# An antibody Fv against a charged protein surface: substitutions and their predicted effects

The site on this target, a cytoplasmic protein from Bacteria candidate phyla (possibly one domain of it), posed a problem of mixed chemistry. Aspartates and arginines lay close together among exposed hydrophobic side chains, spread over strands, loops and a helix. A binder had to cover the nonpolar surface while compensating any charge it took out of water, and a side chain attracted to one residue risked repelling its neighbour.

Target sequence: MPDRFFIGSCNLDLHVDSCQSLKDKRRIITSLKEKVKNRYNVAMCEFGDLSLWQRTRLGVVTCGNNKQHVDSSLKAVLDYIRKFRAISVVDFDIHVS

Starting Fv: VH: QVQLQESGPGLVKPSETLSLTCTVSGFSVFNRIWHWVRQAPGKGLEWLGVIDSVDNTKYNTPFTSRLTISVDTSKNQFSLKLSSVTAADTAVYYCARISLRDASHWGQGTLVTVSS VL: EIVLTQSPDFQSVTPKEKVTITCRASQSVSTYLHWYQQKPDQSPKLLIKHASTLVSGIPSRFSGSGSGTDFTLTINSLEAEDAATYYCQQLFSLPYTFGQGTKLEIK

Co-folded model of the target and the binder:
Amino acid sequence: MPDRFFIGSCNLDLHVDSCQSLKDKRRIITSLKEKVKNRYNVAMCEFGDLSLWQRTRLGVVTCGNNKQHVDSSLKAVLDYIRKFRAISVVDFDIHVS
Amino acid sequence: QVQLQESGPGLVKPSETLSLTCTVSGFSVFNRIWHWVRQAPGKGLEWLGVIDSVDNTKYNTPFTSRLTISVDTSKNQFSLKLSSVTAADTAVYYCARISLRDASHWGQGTLVTVSS
Amino acid sequence: EIVLTQSPDFQSVTPKEKVTITCRASQSVSTYLHWYQQKPDQSPKLLIKHASTLVSGIPSRFSGSGSGTDFTLTINSLEAEDAATYYCQQLFSLPYTFGQGTKLEIK
Repeated sequence: MPDRFFIGSCNLDLHVDSCQSLKDKRRIITSLKEKVKNRYNVAMCEFGDLSLWQRTRLGVVTCGNNKQHVDSSLKAVLDYIRKFRAISVVDFDIHVS
Repeated sequence: QVQLQESGPGLVKPSETLSLTCTVSGFSVFNRIWHWVRQAPGKGLEWLGVIDSVDNTKYNTPFTSRLTISVDTSKNQFSLKLSSVTAADTAVYYCARISLRDASHWGQGTLVTVSS
Repeated sequence: EIVLTQSPDFQSVTPKEKVTITCRASQSVSTYLHWYQQKPDQSPKLLIKHASTLVSGIPSRFSGSGSGTDFTLTINSLEAEDAATYYCQQLFSLPYTFGQGTKLEIK
């Protein structure tokens, strides 16, 4: 049986609601990243819209030996992120390879 | 390649519900955010609403009481229902994938006429 | 919601001229703005994404510029096939509103 290894990613575009400064955004996004990483086995980074205080782009990465489980994990992370009142998900992309 | 195709009745009576389905091929509906846009004859484009992969919807303010967007992942489809229609709802209805960073994908559009 | 106002509403243009269409947003949309071309009986066709990025397959005579509240679509040397209605759309915040459109006709 071949060894199986899958890498999954989720790219998110977020609107940061009620944010008045980059300091406000940093606080909100840092808290979001910490809560997600505490709950899910993922790596995360903020990689876009860094100079905007109303928007940000987040990357989420995970891996596993079952393609459907990697996909489901990323969907669970996305659902968890969407529950945060301080942000709105305005676009996302999930890919498993 | 991603393809979107609208389907549904082209004629709807006033006060009834307009119902349309968008069939997506080449991509899973679960992995993206999907849009409905309409265009009354001779008029501009009007954004109606959006649905994401976990049935989260956002509607344009004038439609919040009449519009329902839903997704059926088993059929790879998403749908629109607009209740209590009038002649003002006569339009070409488009389903679309609209993304800042990716290519856009629009259906061909389907004309829905609201008439007795 | 964010209102997009295009100018002009209508323009009759001679081939090979430079055409400029503007889109003004009621509040900043950063660079989250698209430009579409729509010909009669067709769906909108994306020309410019993210304010200034030319979409693959679109002729290089089209360009976009601007950020914040003021955006411009430029057709550097108009061709007859460019007769169409042009729309801007902001993707900064929901609802993702469109401008009212600018119709270009050939003289």

All structures and binding outcomes here were computed, and none was measured. Numbering is sequential along each chain and follows no antibody scheme. Binder residues carry VH or VL, and residues without a chain label belong to the target.

## Step 1: VH F30Q and VL Y32Q/F92T

Replacing these three aromatic residues was predicted to weaken binding relative to the start. VH Phe30 had rested against Lys75, VL Tyr32 had hydrogen-bonded to Asp49 and lain against Arg55, and VL Phe92 had covered Gln54 and Arg55. The variant could not be placed reliably. Smaller polar side chains probably gave up useful contact surface, though no single substitution could be blamed. The start remained the current lead.

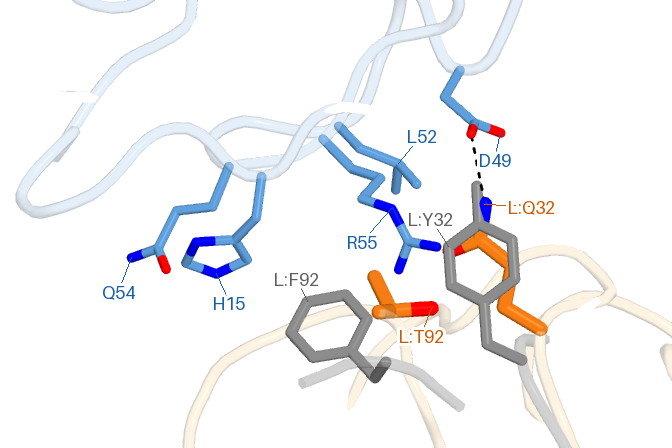
VL Y32Q/F92T near Asp49, Gln54 and Arg55, with old side chains in gray, new ones in orange and target residues in blue. The close-ups each come from a single predicted structure, whose polar contacts are dashed; the discussion ignores those that don't recur across predictions.

## Step 2: VH R32L

This CDR-H1 substitution left predicted binding about the same and was not kept. VH Arg32 had formed a salt bridge with Asp93, whereas leucine only grazed Phe92. New bonds to Asp91, from VH Arg97 and the VH Leu100 backbone, may have offset the loss.

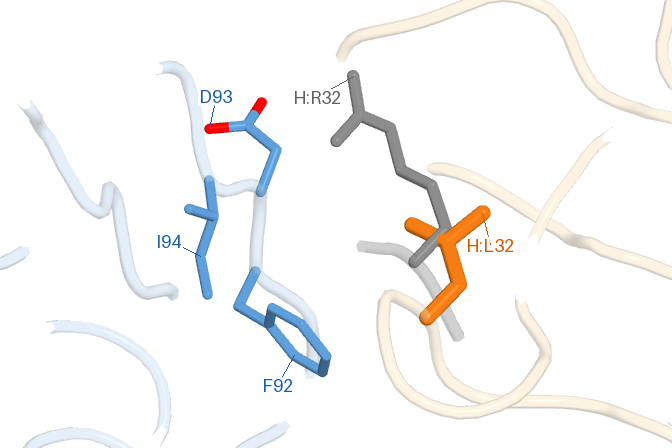
VH R32L beside Phe92 and Asp93.

## Step 3: VL S30Q

Glutamine at this CDR-L1 position was predicted to weaken binding. VL Ser30 had sat against Leu52 in a target loop, and the variant gave no dependable pose. The longer side chain may have fitted poorly there, but no contact established the cause.

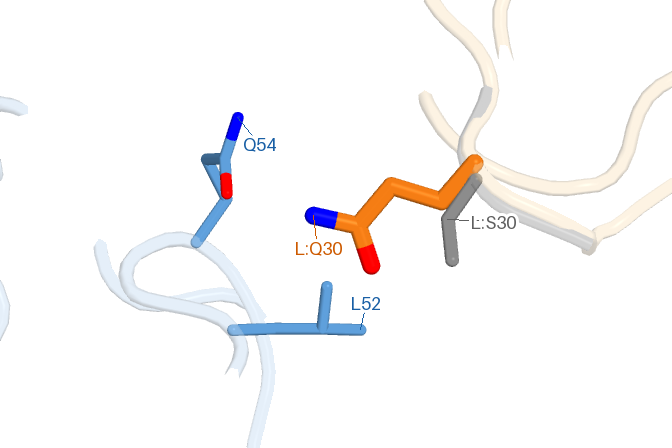
VL S30Q near Leu52 and Gln54, with the variant laid onto the earlier design's pose.

## Step 4: VH D52N

Removing this CDR-H2 charge made little difference to predicted binding, and the start stayed the current lead. VH Asp52 had formed a salt bridge with Arg82 on the helix. In a shifted pose, the asparagine made backbone-mediated hydrogen bonds with Arg82 and Val89 and touched Ser88. These contacts apparently compensated for the ion pair.

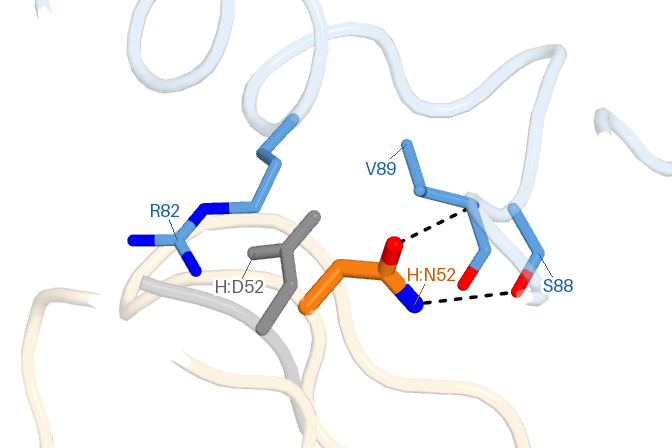
VH D52N near Arg82, Ser88 and Val89, with the old binder laid onto the new pose.

## Step 5: VH F30H

Histidine at this CDR-H1 position was predicted to strengthen binding, and the variant became the current lead. It only brushed Lys75, against which phenylalanine had packed. Elsewhere, VH Asn56 gained a hydrogen bond to the Arg82 backbone and VH Leu100 engaged Asp91, while the salt bridge from VH Arg32 to Asp93 was among the contacts lost. The benefit therefore seemed indirect, perhaps through a resettling of the heavy-chain loops.

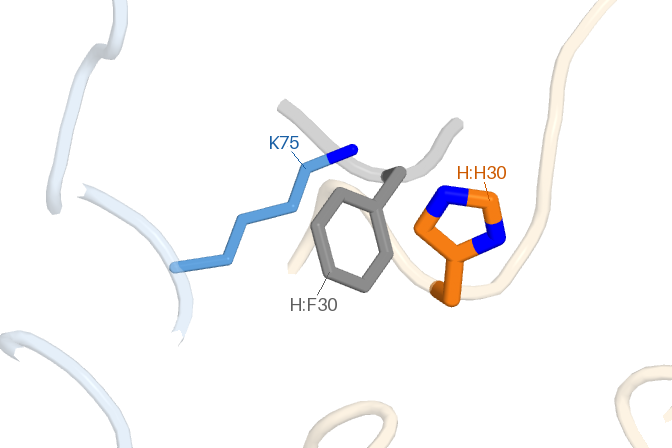
VH F30H beside Lys75.

## Step 6: VL L94F

Predicted binding held level with this CDR-L3 substitution, which was set aside. VL Leu94 had scarcely reached Ser88, while the larger ring lay against His15 and Val90. The extra contact with the strands brought no evident advantage.

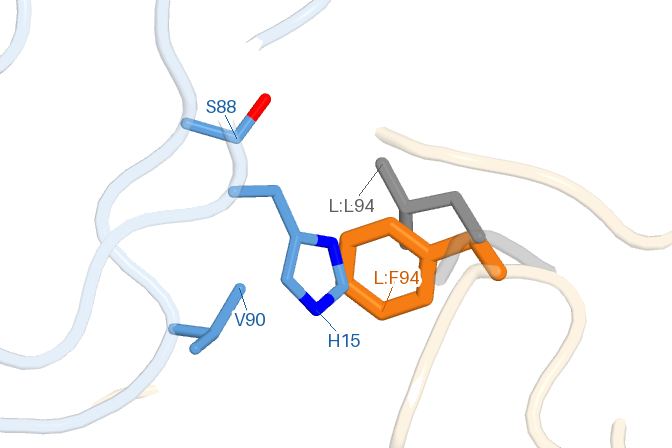
VL L94F among His15, Ser88 and Val90.

## Step 7: VH L100Y and VL S93K

This pair was predicted to leave binding essentially unchanged and was not adopted. VH Leu100 had contacted Asp13, Val90 and Asp91, with a backbone hydrogen bond to the last. The pose moved, with the tyrosine against Arg57 and VL Lys93 against His15. A new salt bridge from VH Arg97 to Asp91 may have helped balance the exchange.

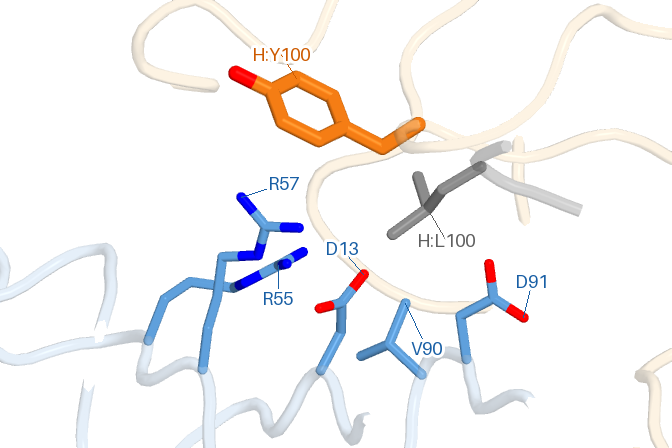
VH L100Y among Asp13, Arg57, Val90 and Asp91.

## Step 8: VH R32H

Histidine here neither strengthened nor weakened predicted binding appreciably, so the current lead stood. VH Arg32 had by now retained only a glancing contact with Phe92. Its replacement hydrogen-bonded to Asp91 and made a backbone hydrogen bond with Arg82, bonds that may merely have repaid the cost of displacing water.

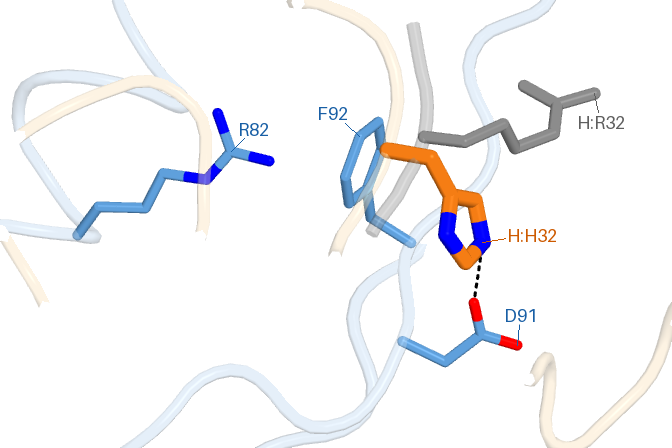
VH R32H near Arg82, Asp91 and Phe92.

## Step 9: VH K58R/R101H

Together these substitutions were predicted to weaken binding. VH Arg101 in CDR-H3 had formed a salt bridge with Asp13 despite lying near the positive Arg57. Histidine offered a hydrogen bond to Asp13 and rested on Arg57, while VH position 58 hardly reached Ser88 with either side chain. The lost ion pair was a plausible cost in this setting, but it was not tested alone.

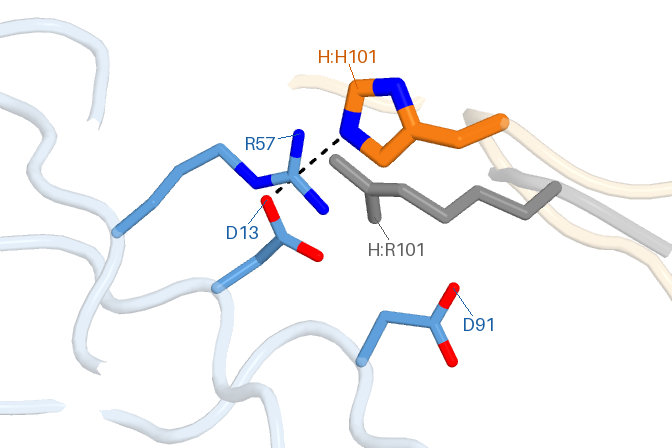
VH R101H near Asp13, Arg57 and Asp91.

## Step 10: VH N31D/V54Q/R101N

Predicted binding weakened with this combination, and the pose shifted. VH Asp31 turned a hydrogen bond with Lys75 into a salt bridge but came near the like-charged Asp71, and VH Gln54 reached Asp79. The short VH Asn101 made only faint contact with Asp13, and VH Leu100 lost its packing on Asp13 and Asp91. A looser CDR-H3 may have outweighed the gains along the helix.

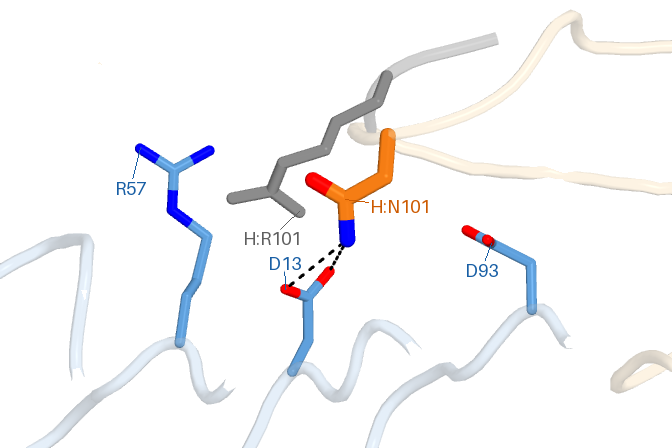
VH R101N near Asp13, Arg57 and Asp93, with the old binder laid onto the new pose.

## Step 11: VH I33R/D52W and VL Y32H

These substitutions were predicted to weaken binding greatly, and no reliable pose emerged. VH Ile33 had covered Val89, Val90 and Phe92, VH Asp52 had paired with Arg82, and VL Tyr32 had met Asp49 and Arg55. Placing a charge on the hydrophobic patch and a bulky ring beside Arg82 could each have been costly, but the three effects could not be separated.

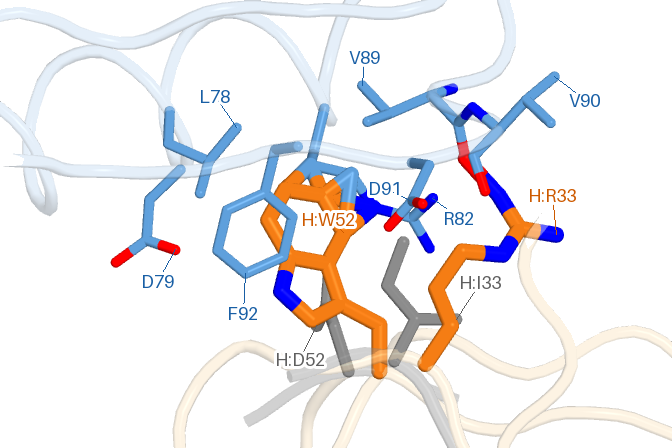
VH I33R/D52W near Arg82, Val89, Val90 and Phe92.

## Step 12: VH R32H and VL L94F/Y96F

This set was predicted to strengthen binding, and all three substitutions entered the current lead. VL Phe94 lay against His15 and Ser88, where leucine had made little contact. VL Phe96 kept the tyrosine's contact with Val90, and VH His32 only skimmed Arg82 and Phe92. On the helix, VH His30 gained a hydrogen bond to Asp79 and VH Ser53 one to Arg82.

VH R32H and VL L94F had each been neutral alone, which pointed to VL Y96F or to the combination. Shedding a hydroxyl beside the nonpolar Val90 was one possible benefit.

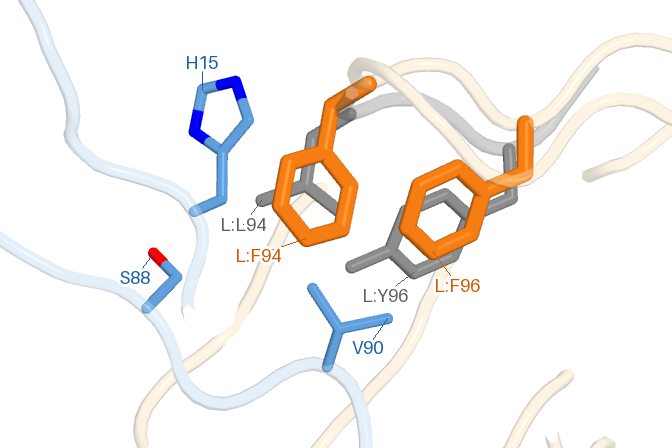
VL L94F/Y96F near His15, Ser88 and Val90.

## Step 13: VH D52N/S53K/V54Y

Changing these consecutive CDR-H2 residues was predicted to weaken binding. VH Asn52 still touched Arg82 but lacked the salt bridge, VH Lys53 lost the serine's hydrogen bond to it, and VH Tyr54 engaged Asp79 alone, where valine had also met Arg82. Since VH D52N had been tolerated earlier, the broader retreat from Arg82, with a positive charge added nearby, was the likelier explanation.

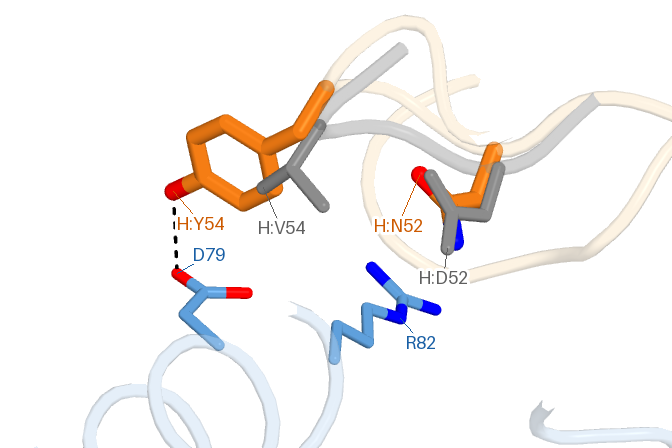
VH D52N/V54Y beside Asp79 and Arg82.

## Step 14: VH D52R

Reversing this charge was predicted to weaken binding sharply. The salt bridge to Arg82 gave way to backbone-mediated hydrogen bonds with Arg82 and Val89, and VH Val54 lost contact with the helix. Asparagine had made similar bonds without penalty in step 4, suggesting that the harm came from a large positive side chain beside Arg82.

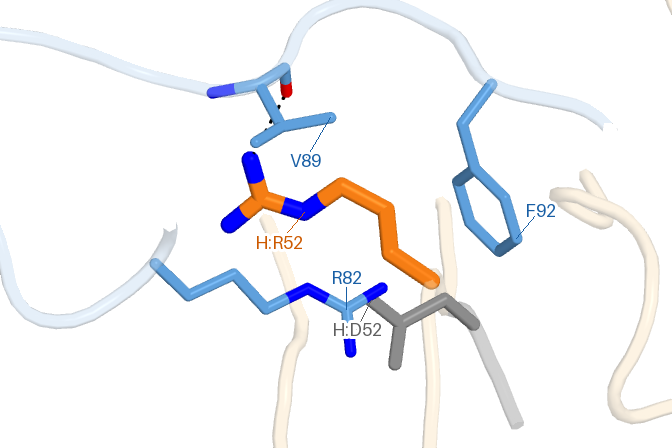
VH D52R near Arg82, Val89 and Phe92, with the old binder laid onto the new pose.

## Step 15: VH I33M/K58S

No clear change in binding was predicted for this pair, and it was not carried forward. VH Met33 covered Val90, Asp91 and Phe92, much the same patch as isoleucine, which probably preserved the hydrophobic fit. VH Ser58 gave up the salt bridge that lysine had come to form with Asp17, apparently a dispensable contact here.

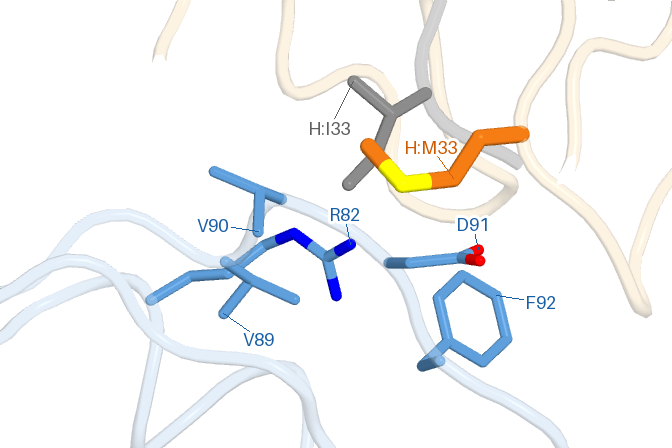
VH I33M against Val89, Val90, Asp91 and Phe92.

## Step 16: VH V54P and VL S93D

These two substitutions were predicted to strengthen binding and were taken into the current lead. VL Asp93 hydrogen-bonded to His15, which serine had hardly reached. VH Pro54 gave up the valine's contacts with Asp79 and Arg82, and VH Ser53 lost its bond to Arg82, but VH Asp52 gained a backbone hydrogen bond to that residue. The carboxylate may have suited the histidine, proline may have steadied CDR-H2, or both.

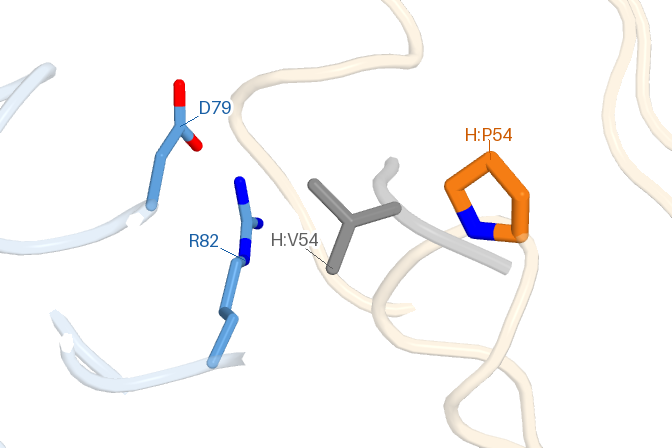
VH V54P beside Asp79 and Arg82.

## Step 17: VL Y32W/D93Q

Binding was predicted to weaken with this light-chain pair. VL Trp32 kept the tyrosine's contacts with Asp49 and Arg55 and extended to Arg57. VL Gln93 lost the hydrogen bond to His15, and VH Arg101 lost a salt bridge to the target's Asp93. Either the missing carboxylate or a disturbance from the larger ring could have been responsible.

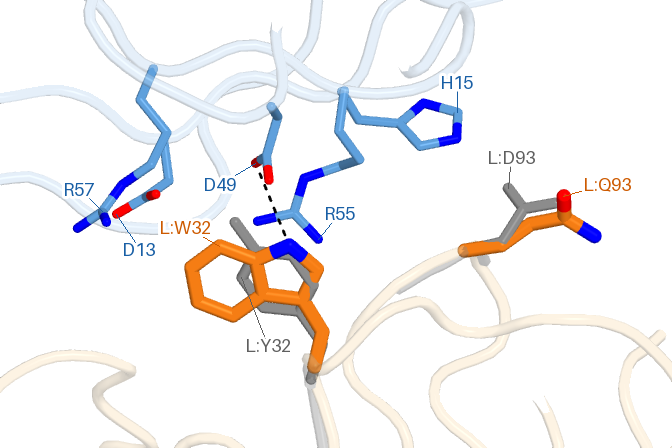
VL Y32W/D93Q near His15, Asp49, Arg55 and Arg57.

## Step 18: VH D52L/R101H

This variant was predicted to bind about as well as the current lead, which was retained. VH Leu52 kept only a backbone hydrogen bond with Arg82. VH His101 replaced salt bridges to Asp13, Asp91 and Asp93 with hydrogen bonds to Asp13 and Arg57. Relief of repulsion from Arg57 may have helped, but the contacts did not explain why this pair fared differently from that in step 9.

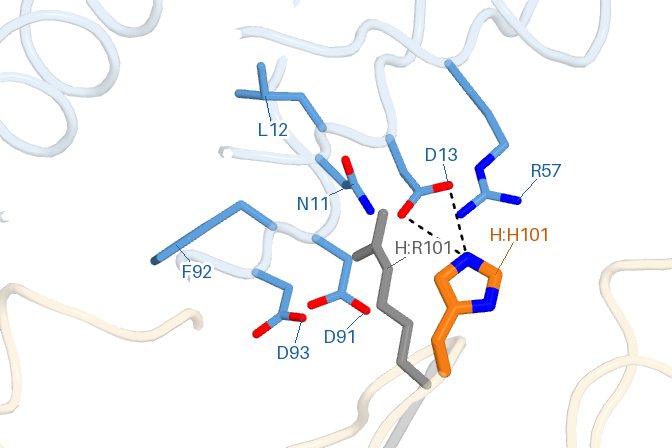
VH R101H among Asp13, Arg57, Asp91 and Asp93.

## The best design: VH F30H/R32H/V54P and VL S93D/L94F/Y96F

The design from step 16 ranked best overall. It was predicted to bind far more strongly than the start, through a confidently modelled interface.

Final Fv: VH: QVQLQESGPGLVKPSETLSLTCTVSGFSVHNHIWHWVRQAPGKGLEWLGVIDSPDNTKYNTPFTSRLTISVDTSKNQFSLKLSSVTAADTAVYYCARISLRDASHWGQGTLVTVSS VL: EIVLTQSPDFQSVTPKEKVTITCRASQSVSTYLHWYQQKPDQSPKLLIKHASTLVSGIPSRFSGSGSGTDFTLTINSLEAEDAATYYCQQLFDFPFTFGQGTKLEIK

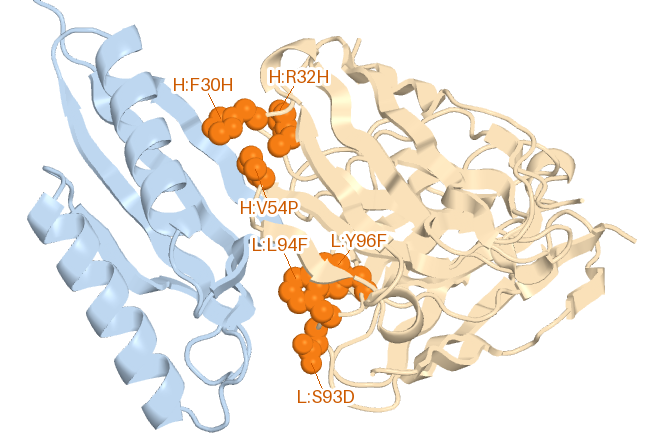
The whole final complex, with the target in pale blue, the binder in pale orange and side chains that differ from the start as orange spheres.

## What the predictions favored

On the strands, the predictions favored hydrophobic cover for the patch around Val90 and Phe92: isoleucine at VH 33, with methionine apparently tolerated, and phenylalanine at VL 96. VL Phe94 and VL Asp93 supplied a ring and a hydrogen-bond acceptor for His15, although the light-chain substitutions improved predicted binding only in combinations. VH Ser99 and the VH Leu100 backbone bonded to Asp91, while VH Arg101 met the surrounding aspartates. Arginine was the safer choice there, since histidine held level in only one of two settings.

At the helix, the predictions favored histidine over phenylalanine at VH 30, the only gain traced to a single substitution. Arg82 was best served by a CDR-H2 carrying VH Asp52, VH Pro54 and VH Asn56, though uncharged asparagine or leucine at VH 52 could be accommodated. Around Asp49, Leu52 and Arg55, the preferred arrangement kept the small VL Ser30 and the aromatic VL Tyr32 and VL Phe92.

The clearest things to avoid were arginine at VH 52 and glutamine at VL 30. Combined substitutions also argued, less directly, against a charge at VH 33, lysine at VH 53, tryptophan at VH 52, asparagine at VH 101, and replacing the light-chain aromatics that lay against Arg55.